Interviewer: The target is an ABC transporter substrate-binding protein from an Alphaproteobacteria bacterium. The site is mostly helical, with some strand and loop residues.

The target sequence: MIQRLLLLSAFALFFSLIEGTPRSLAATNDPASIVSDLGSRAIAAMPNGDTAAANQKRFRELFRQYFDVEACARFALGTYWRTATAVQRQEFVELYEDYVIVGYSTALRALGGASFEVLGSQSDGEAVTVSSRVQINGGAAIRVNWRLNPTNHGYKVTDVLVNGISTASTQHSELVSVIQRHNGHVPSLLVAMREKNASNGILR

The starting binder, a 116-residue nanobody: EVQLVESGGGLVQAGGSLRLFCAASGFTSNTLLEAWLRQAPGKRREWVALIILFGIIVYADSVKDRFTISRDNAKNTVSLQMNSLKPEDTAIYFCARADNPYTLLWGQGTQVTVSS

Predicted complex (target, then binder):
Amino acid sequence: MIQRLLLLSAFALFFSLIEGTPRSLAATNDPASIVSDLGSRAIAAMPNGDTAAANQKRFRELFRQYFDVEACARFALGTYWRTATAVQRQEFVELYEDYVIVGYSTALRALGGASFEVLGSQSDGEAVTVSSRVQINGGAAIRVNWRLNPTNHGYKVTDVLVNGISTASTQHSELVSVIQRHNGHVPSLLVAMREKNASNGILR
Amino acid sequence: EVQLVESGGGLVQAGGSLRLFCAASGFTSNTLLEAWLRQAPGKRREWVALIILFGIIVYADSVKDRFTISRDNAKNTVSLQMNSLKPEDTAIYFCARADNPYTLLWGQGTQVTVSS
Repeated sequence: MIQRLLLLSAFALFFSLIEGTPRSLAATNDPASIVSDLGSRAIAAMPNGDTAAANQKRFRELFRQYFDVEACARFALGTYWRTATAVQRQEFVELYEDYVIVGYSTALRALGGASFEVLGSQSDGEAVTVSSRVQINGGAAIRVNWRLNPTNHGYKVTDVLVNGISTASTQHSELVSVIQRHNGHVPSLLVAMREKNASNGILR
Repeated sequence: EVQLVESGGGLVQAGGSLRLFCAASGFTSNTLLEAWLRQAPGKRREWVALIILFGIIVYADSVKDRFTISRDNAKNTVSLQMNSLKPEDTAIYFCARADNPYTLLWGQGTQVTVSS
């Protein structure tokens, strides 16, 4: 079901013609509009003809565009971010992106068609929480809340809560547990992540 | 080739419990998604419980607090504990698994019938 394509009116066509840019970022400096755009683009069904690399590239671009990736990666490592070298941090951010992208793309593709609806937003200081609902296969609903913080490049997502459970906190617990099993040795996490990402896995 | 086999279905009275199992025949330590779905007579298949995104577990609202999905890595199984069963839970239950971002594997299903 594609509500945005249903019987586009002259208003919708006229707006498209006078738009000087996909002003979704400029016109969507509002957090709710940002999440609406992201949800629509992320939920779109994956074409069967695309290669694995093309699909992952698309989700990587979405992640980089809408998320504060370094803030997310930094939170995921917690205190170990400070003990990592600059080279290790850079590699971790890349591995972290792969870790996240494989998880999202697998979930969306495996569930098939879904619809996405923003329900509202609420400010908390400078942060904003956007509430949304994902309908899967027409019968089940998942409550997804998005935490956005202002940055020099507008609002960016820093956490996603699925039915009230923070993905940022879950990521942190998973990744830090690997480091702790290796006596605080951050390079051991990087090795584990390279292996997991190579097998299309998520650290568990 | 990995195959999924469901077991544990059967007939149970309302208020009772059942535990479903999904066994995989191959090595699956790098699973990206695991799910239970169900299909009642004349209805569309609907998801029931999911393990997604970094191990996050999600339940359909109709089964929340009654059903529990869990994974046993040693036995290479995923299970669904179903408590406080209702007649509307009557359905064929399917497990599904994704070990890569492109392929979803399905089991053949196991019947659950809840009598009043």

Designer: Every structure and binding effect here is inferred by computation, not observed. Numbering runs sequentially along each chain, without an antibody scheme, and mutations are always in the binder.

Interviewer: In CDR1, Ser29 has no stable contact, while Leu32 rests on target Val102, Thr106 and Asn200. True or false: Ser29→Trp/Leu32→His would favor binding.

Designer: True, as predicted, and this mutant becomes the current lead. The binder shifts, and Trp29 lies against target Glu174, Leu175, Val178, Ala192 and Met193. His32 meets target Tyr99, Val102, Gly103 and Thr106. The large indole probably buries surface that serine cannot reach, though either mutation may contribute.

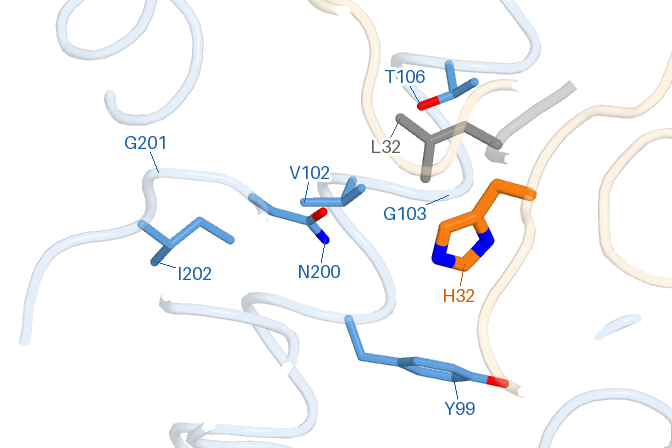
Leu32→His, old side chain gray and new orange, with target residues including Tyr99, Val102 and Thr106 in blue. Here and below, any dashes link polar atoms that lie close in one sampled model; the text follows the consensus of the predictions, so the two can differ.

Interviewer: Leu33 in CDR1 touches target Ala110, and Leu53 in CDR2 touches target Gly103, Tyr104 and Ala107. Is Leu33→Asp/Leu53→Thr a stronger binder than the current lead, or a weaker one?

Designer: A far weaker one, by prediction, with no reliable placement on the target. Charged and polar side chains probably suit this largely nonpolar helix face poorly.

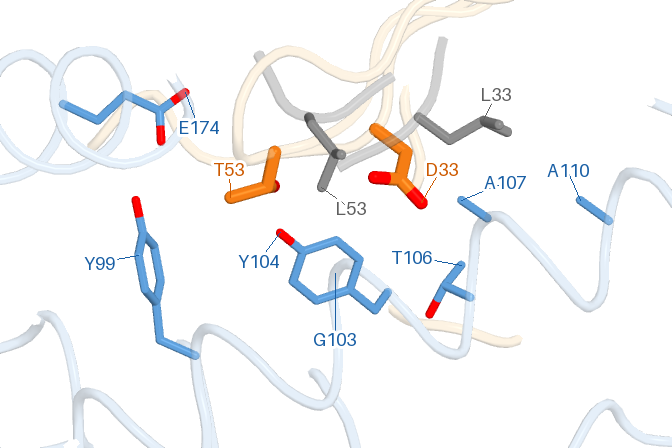
Leu33→Asp/Leu53→Thr with target Gly103, Tyr104, Ala107 and Ala110.

Interviewer: At those same leucines, does Leu33→Asn/Leu53→Thr damage the interface?

Designer: Yes, predicted binding suffers. In a shifted pose, Asn33 only grazes the helix, and Thr53 keeps just target Gly103. The penalty is smaller than with aspartate, suggesting that charge at binder position 33 adds to the cost of lost packing.

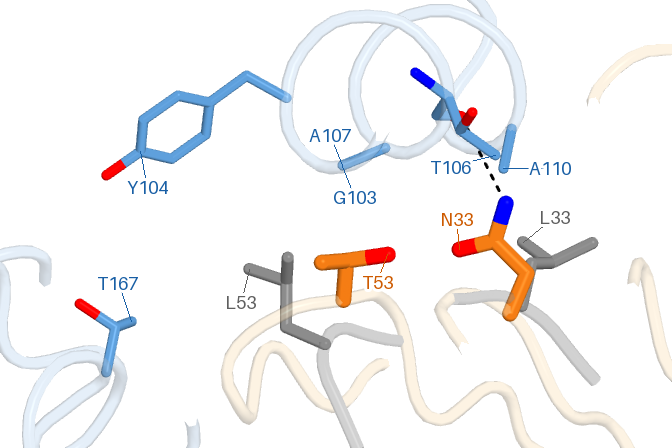
Leu33→Asn/Leu53→Thr with target Gly103, Ala107 and Ala110.

Interviewer: Phe54 in CDR2 contacts target Tyr99, Thr170 and Glu174. Pro101 in CDR3 touches target Ser105 and has a backbone hydrogen bond with Arg109. Does Phe54→Asp/Pro101→Ser weaken or strengthen the association?

Designer: It is predicted to weaken it. Asp54 hydrogen-bonds to target Tyr99 and forms a salt bridge with Lys196, but sits near the negative Glu174. Ser101 has no lasting contact. Repulsion and lost proline contacts may outweigh the new bonds.

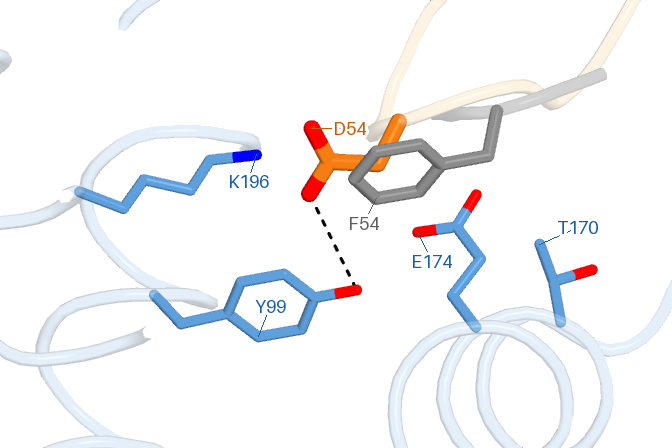
Phe54→Asp with target Tyr99, Glu174 and Lys196.

Interviewer: Thr28 hydrogen-bonds to target Lys196, Asn30 touches target Tyr99 and Lys196, and Ile52 shares target Ala107 with Leu53. Does Thr28→Leu/Asn30→Arg/Ile52→Thr/Leu53→Phe make a better or a worse binder?

Designer: A far worse one, as modelled, in a different pose. Arg30 reaches target Thr170 and Glu174, but Leu28 and Thr52 lose contact, and Phe53 merely brushes target Gln171. Losing CDR2's hold on the helix is a plausible cause.

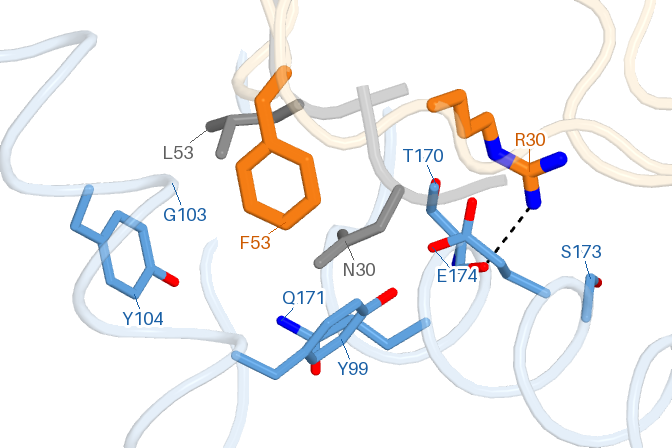
Asn30→Arg/Leu53→Phe with target Thr170, Gln171 and Glu174.

Interviewer: Leu53 covers target Gly103, Tyr104 and Ala107, and Phe54 covers target Tyr99, Thr170 and Glu174. With Leu53→Tyr/Phe54→Tyr, should we expect improvement?

Designer: No, expect a steep decline. The tyrosines keep most of those contacts, but Tyr53 loses target Ala107, Tyr54 loses target Tyr99, and Trp29 loses target Ala192. The added bulk and hydroxyl groups may fit poorly between the helices.

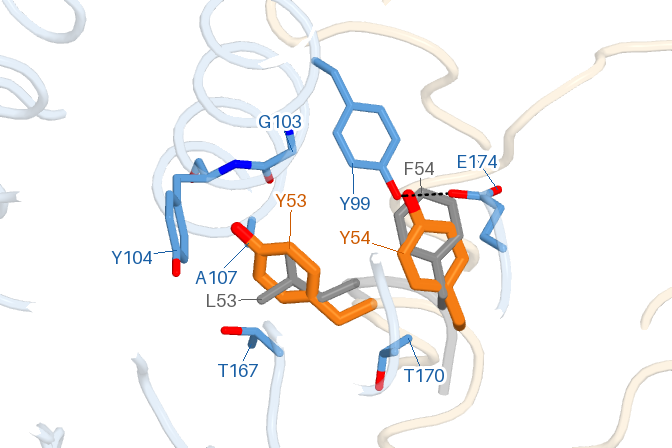
Leu53→Tyr/Phe54→Tyr with target Tyr99, Tyr104, Ala107 and Thr170.

Interviewer: Ile52 leans on target Ala107, and Pro101 engages target Ser105 and Arg109. True or false: Ile52→Val/Pro101→Val would favor binding.

Designer: False; it is predicted to disfavor binding. The binder moves, neither valine holds a contact, and Leu53 slips off target Ala107. Isoleucine's reach, proline's rigidity or both may matter.

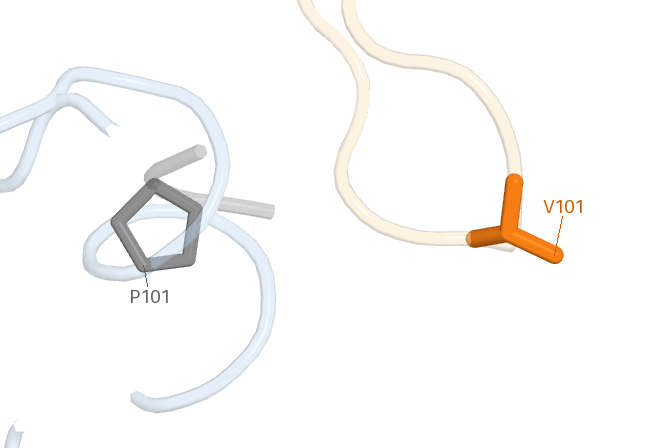
Pro101→Val, with the old binder laid onto the new pose and no target residue near enough to draw.

Interviewer: Phe54 again starts against target Tyr99, Thr170 and Glu174, and Pro101 against target Ser105 and Arg109. Is Phe54→Ile/Pro101→Val stronger or weaker than the current lead?

Designer: Weaker, by prediction. Ile54 keeps target Thr170 and Glu174, Val101 moves to target Val102, and Leu53 again leaves target Ala107. Proline loss is a recurring suspect, though it is not isolated.

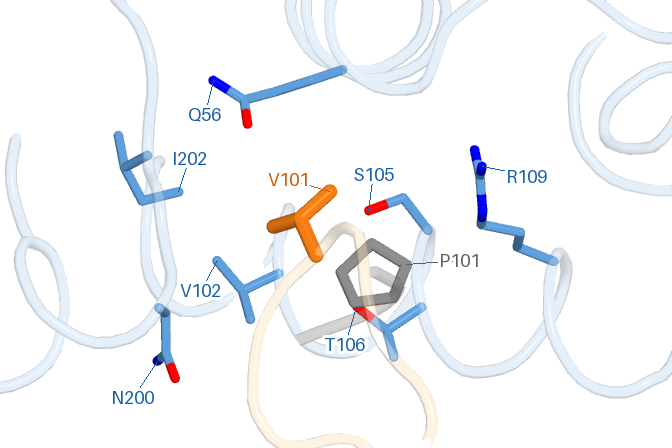
Pro101→Val with target Val102, Ser105 and Arg109.

Interviewer: Asn30 touches target Tyr99 and Lys196, and Ile57 grazes target Asn163. In CDR3, Asp99 forms a salt bridge with target Lys196, and Tyr102 touches target Ala52. Does Asn30→Gly/Ile57→Pro/Asp99→Glu/Tyr102→Phe damage the interface?

Designer: No, predicted binding benefits, making this the current lead. Gly30 makes a backbone hydrogen bond with target Glu174, Glu99 keeps the salt bridge, and Pro57 stays peripheral. Phe102 spreads over target Pro47, Ala52, Asn55 and Arg109, while Asn100 gains a hydrogen bond to target Asn200. Broader ring packing and the new bonds probably help, but no single mutation can take the credit.

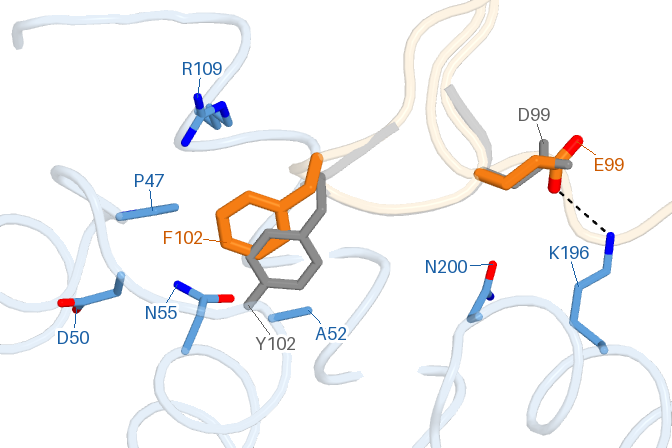
Asp99→Glu/Tyr102→Phe with target Pro47, Ala52, Arg109 and Lys196.

Interviewer: Trp29 now nestles among target Tyr99, Glu174, Val178, Ala192, Met193 and Lys196. Pro57 skims target Asn163 and Ile165, Glu99 pairs with target Lys196, and Leu104 has no regular partner. Does Trp29→Glu/Pro57→Leu/Glu99→Ile/Leu104→Ile weaken or strengthen the association?

Designer: It greatly weakens the modelled association. Glu29 and Ile99 disengage, Leu57 remains marginal, and Ile104 finds target Ala110. That gain probably cannot replace the indole's packing and the salt bridge.

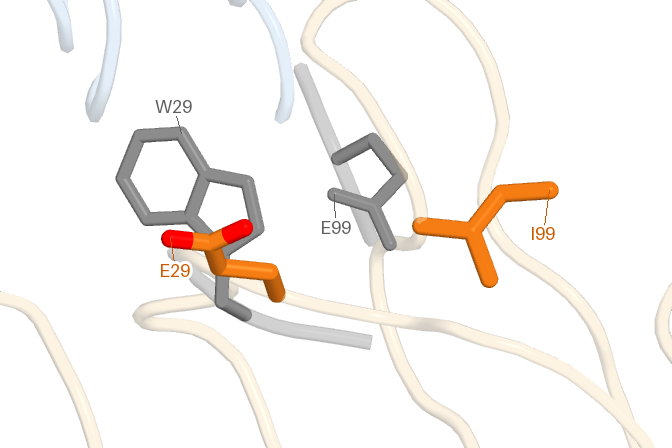
Trp29→Glu/Glu99→Ile, with the old binder laid onto the new pose and no target residue within drawing range.

Interviewer: Phe27 rests on target Arg181 and Asn100 bonds to target Asn200, with Trp29 and Pro57 placed as before. Does Phe27→Tyr/Trp29→Pro/Pro57→Ile/Asn100→Ile give a better or a worse binder?

Designer: A much worse one, in prediction, with no trustworthy pose to read contacts from. Proline removes the indole and may distort CDR1, while isoleucine cannot make asparagine's side-chain hydrogen bonds.

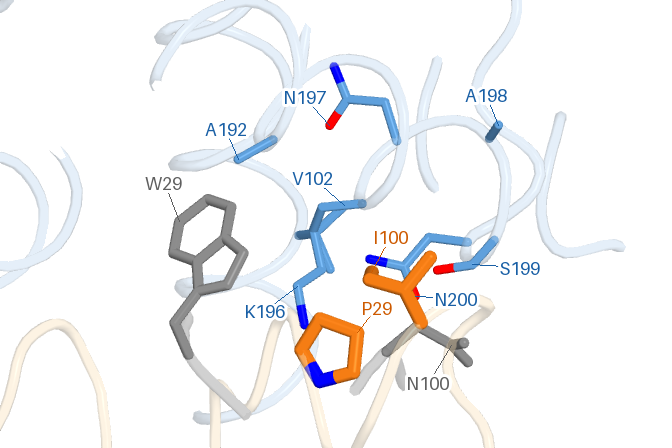
Trp29→Pro/Asn100→Ile laid onto the earlier pose, with target Ala192, Lys196 and Asn200.

Interviewer: Phe27 contacts target Arg181, and Ile52 contacts target Ala107. Should we expect Phe27→Glu/Ile52→Ala to improve things?

Designer: No, expect a large decline. Glu27 forms no salt bridge with target Arg181 and only skims Lys196. Ala52 hardly reaches target Ala107, and Leu53 loses a backbone hydrogen bond with target Thr170. Both replacements probably give up useful nonpolar bulk.

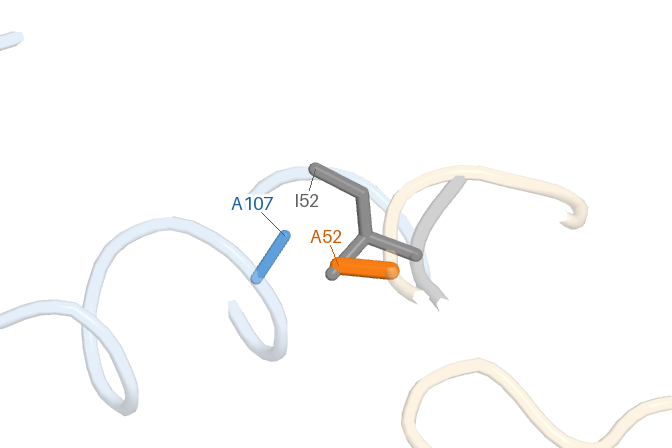
Ile52→Ala with target Ala107.

Interviewer: Gly30 has its backbone bond with target Glu174, and Phe54 lies on target Tyr99 and Thr170. True or false: Gly30→Asp/Phe54→His would favor binding.

Designer: False; computed binding declines. His54 hydrogen-bonds to target Tyr99 and Glu174. Asp30 keeps the backbone bond but brings its negative charge near that same glutamate, and His32 loses target Tyr99 and Gly103. Repulsion and disturbed packing may cost more than the new bonds repay.

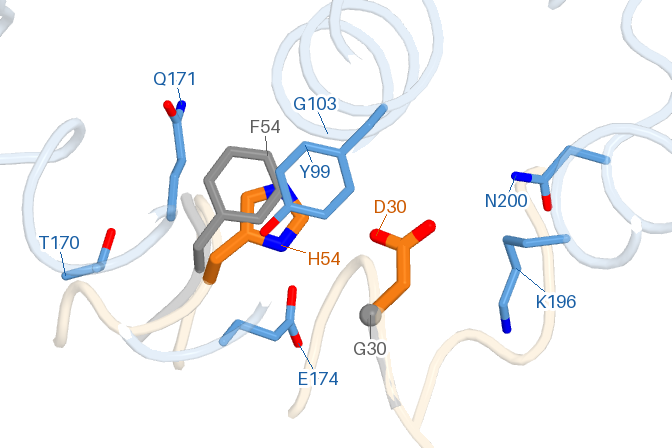
Gly30→Asp/Phe54→His with target Tyr99, Glu174 and Lys196.

Interviewer: Thr31, Leu50 and Tyr59 lightly touch target Glu174, Leu111 and Ala140, respectively, and Asn100 bonds to target Asn200. Is Thr31→Ala/Leu50→Ile/Tyr59→Phe/Asn100→Thr a stronger binder or a weaker one?

Designer: A weaker one, as computed. Ala31 and Phe59 stay marginal, Ile50 loses touch, and Thr100 drops the hydrogen bond. Binder His32 and Leu33 also lose helix contacts, so the cost may be partly indirect.

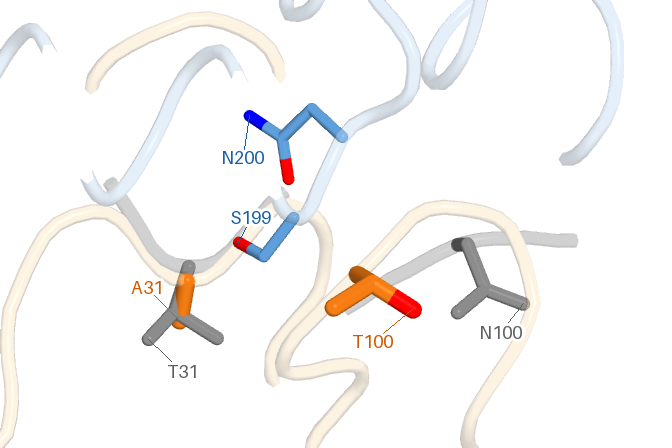
Thr31→Ala/Asn100→Thr, with the old binder laid onto the new pose, beside target Ser199 and Asn200.

Interviewer: Thr31 grazes target Glu174, and Phe54 lies on target Tyr99 and Thr170. Does Thr31→Gly/Phe54→Ile damage the interface?

Designer: No, binding is predicted to benefit, and this becomes the current lead. Gly31 still only grazes target Glu174, which Ile54 now packs against. The contacts don't readily explain the gain; glycine might let CDR1 settle. Ile54 also appears in the earlier setback with Val101, so its value may depend on context.

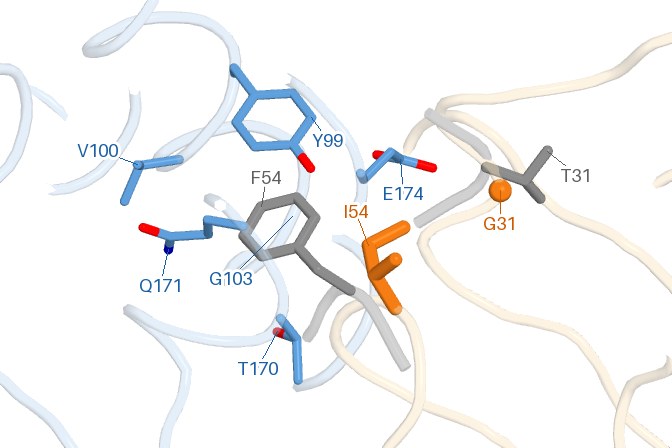
Thr31→Gly/Phe54→Ile with target Tyr99, Thr170 and Glu174.

Interviewer: Phe27, Leu33 and Asn100 engage target Arg181, Ala110 and Asn200, respectively, while Pro57 skims target Asn163 and Ile165. Does Phe27→Ile/Leu33→Asn/Pro57→Thr/Asn100→Met weaken or strengthen the association?

Designer: It is predicted to weaken it sharply, and no dependable pose emerges. Giving up CDR1 packing and a CDR3 hydrogen bond together could account for that.

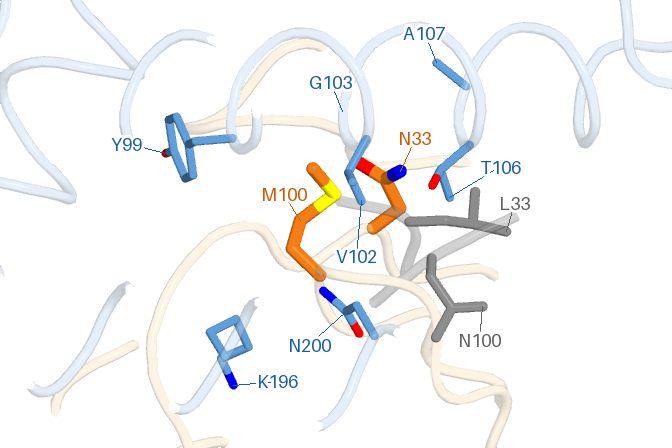
Leu33→Asn/Asn100→Met laid onto the earlier pose, with target Thr106, Ala107 and Asn200.

Interviewer: Trp29 fills the patch around target Val178 and Met193, and Leu53 contacts target Gly103, Tyr104, Ala107, Thr167 and Thr170. Does Trp29→Ser/Leu53→Pro make a better or a worse binder?

Designer: A far worse one, by prediction, and its placement is uncertain. Two likely anchors go at once, and proline may also bend CDR2 unfavorably.

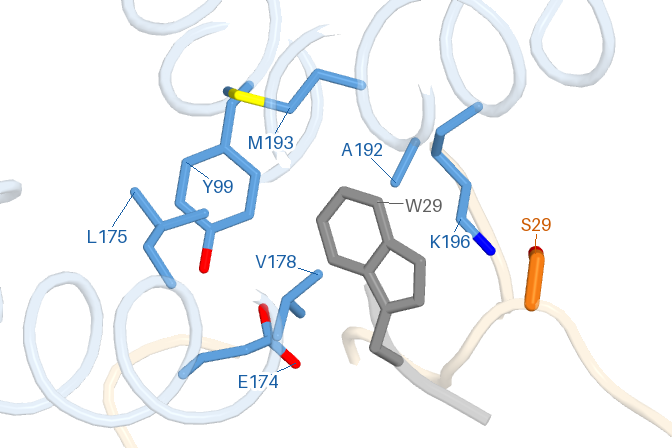
Trp29→Ser laid onto the earlier pose, with target Val178, Ala192 and Met193.

Interviewer: Leu53 has those same partners, and Tyr59 just brushes target Ala140. With Leu53→Lys/Tyr59→Met, should we expect improvement?

Designer: No, expect a severe decline, with no convincing bound arrangement. Burying lysine's charge in leucine's place is the likelier cause, though methionine's share is unresolved.

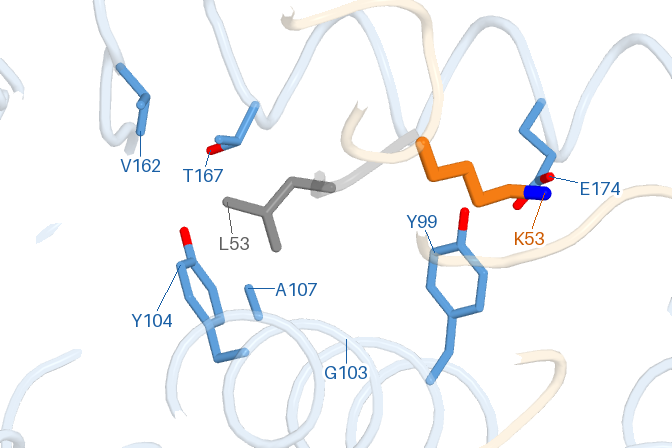
Leu53→Lys laid onto the earlier pose, with target Gly103, Tyr104, Ala107 and Thr167.

Interviewer: Which design comes out best?

Designer: The one carrying Ser29→Trp/Asn30→Gly/Thr31→Gly/Leu32→His/Phe54→Ile/Ile57→Pro/Asp99→Glu/Tyr102→Phe. It is predicted to bind far better than the start, with a confidently modelled interface.

Its sequence: EVQLVESGGGLVQAGGSLRLFCAASGFTWGGHLEAWLRQAPGKRREWVALIILIGIPVYADSVKDRFTISRDNAKNTVSLQMNSLKPEDTAIYFCARAENPFTLLWGQGTQVTVSS

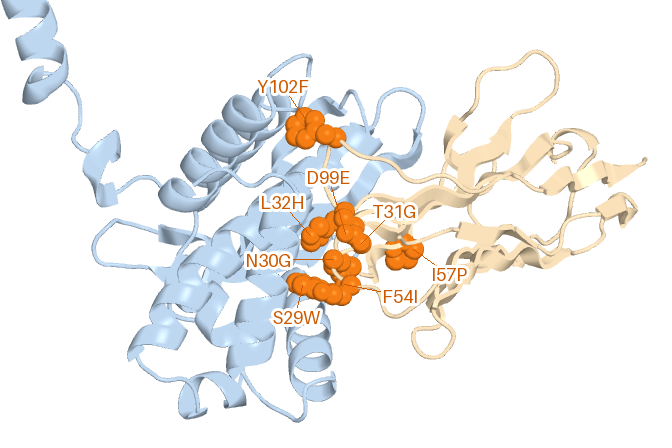
The whole complex, target pale blue and binder pale orange, with side chains that differ from the start as orange spheres.

Interviewer: What does this target want from a binder?

Designer: The predictions favor nonpolar packing against its helices, though the mutations come in groups, so individual roles are inferred. Binder position 29 suits a large aromatic such as tryptophan, against target Val178, Ala192 and Met193. Aliphatic Leu33, Ile52 and Leu53 cover the target helix from Gly103 to Ala110, with His32 alongside. Isoleucine or phenylalanine serves at binder position 54, the best design has glycines at 30 and 31, and Phe27, Pro101 and Phe102 extend the packing.

They also favor matched polar partners: Glu99 with target Lys196, and Asn100 with target Asn200. They disfavor shrinking binder positions 29 or 52, making 33 polar, replacing Leu53 or Pro101, and placing negative charge near target Glu174.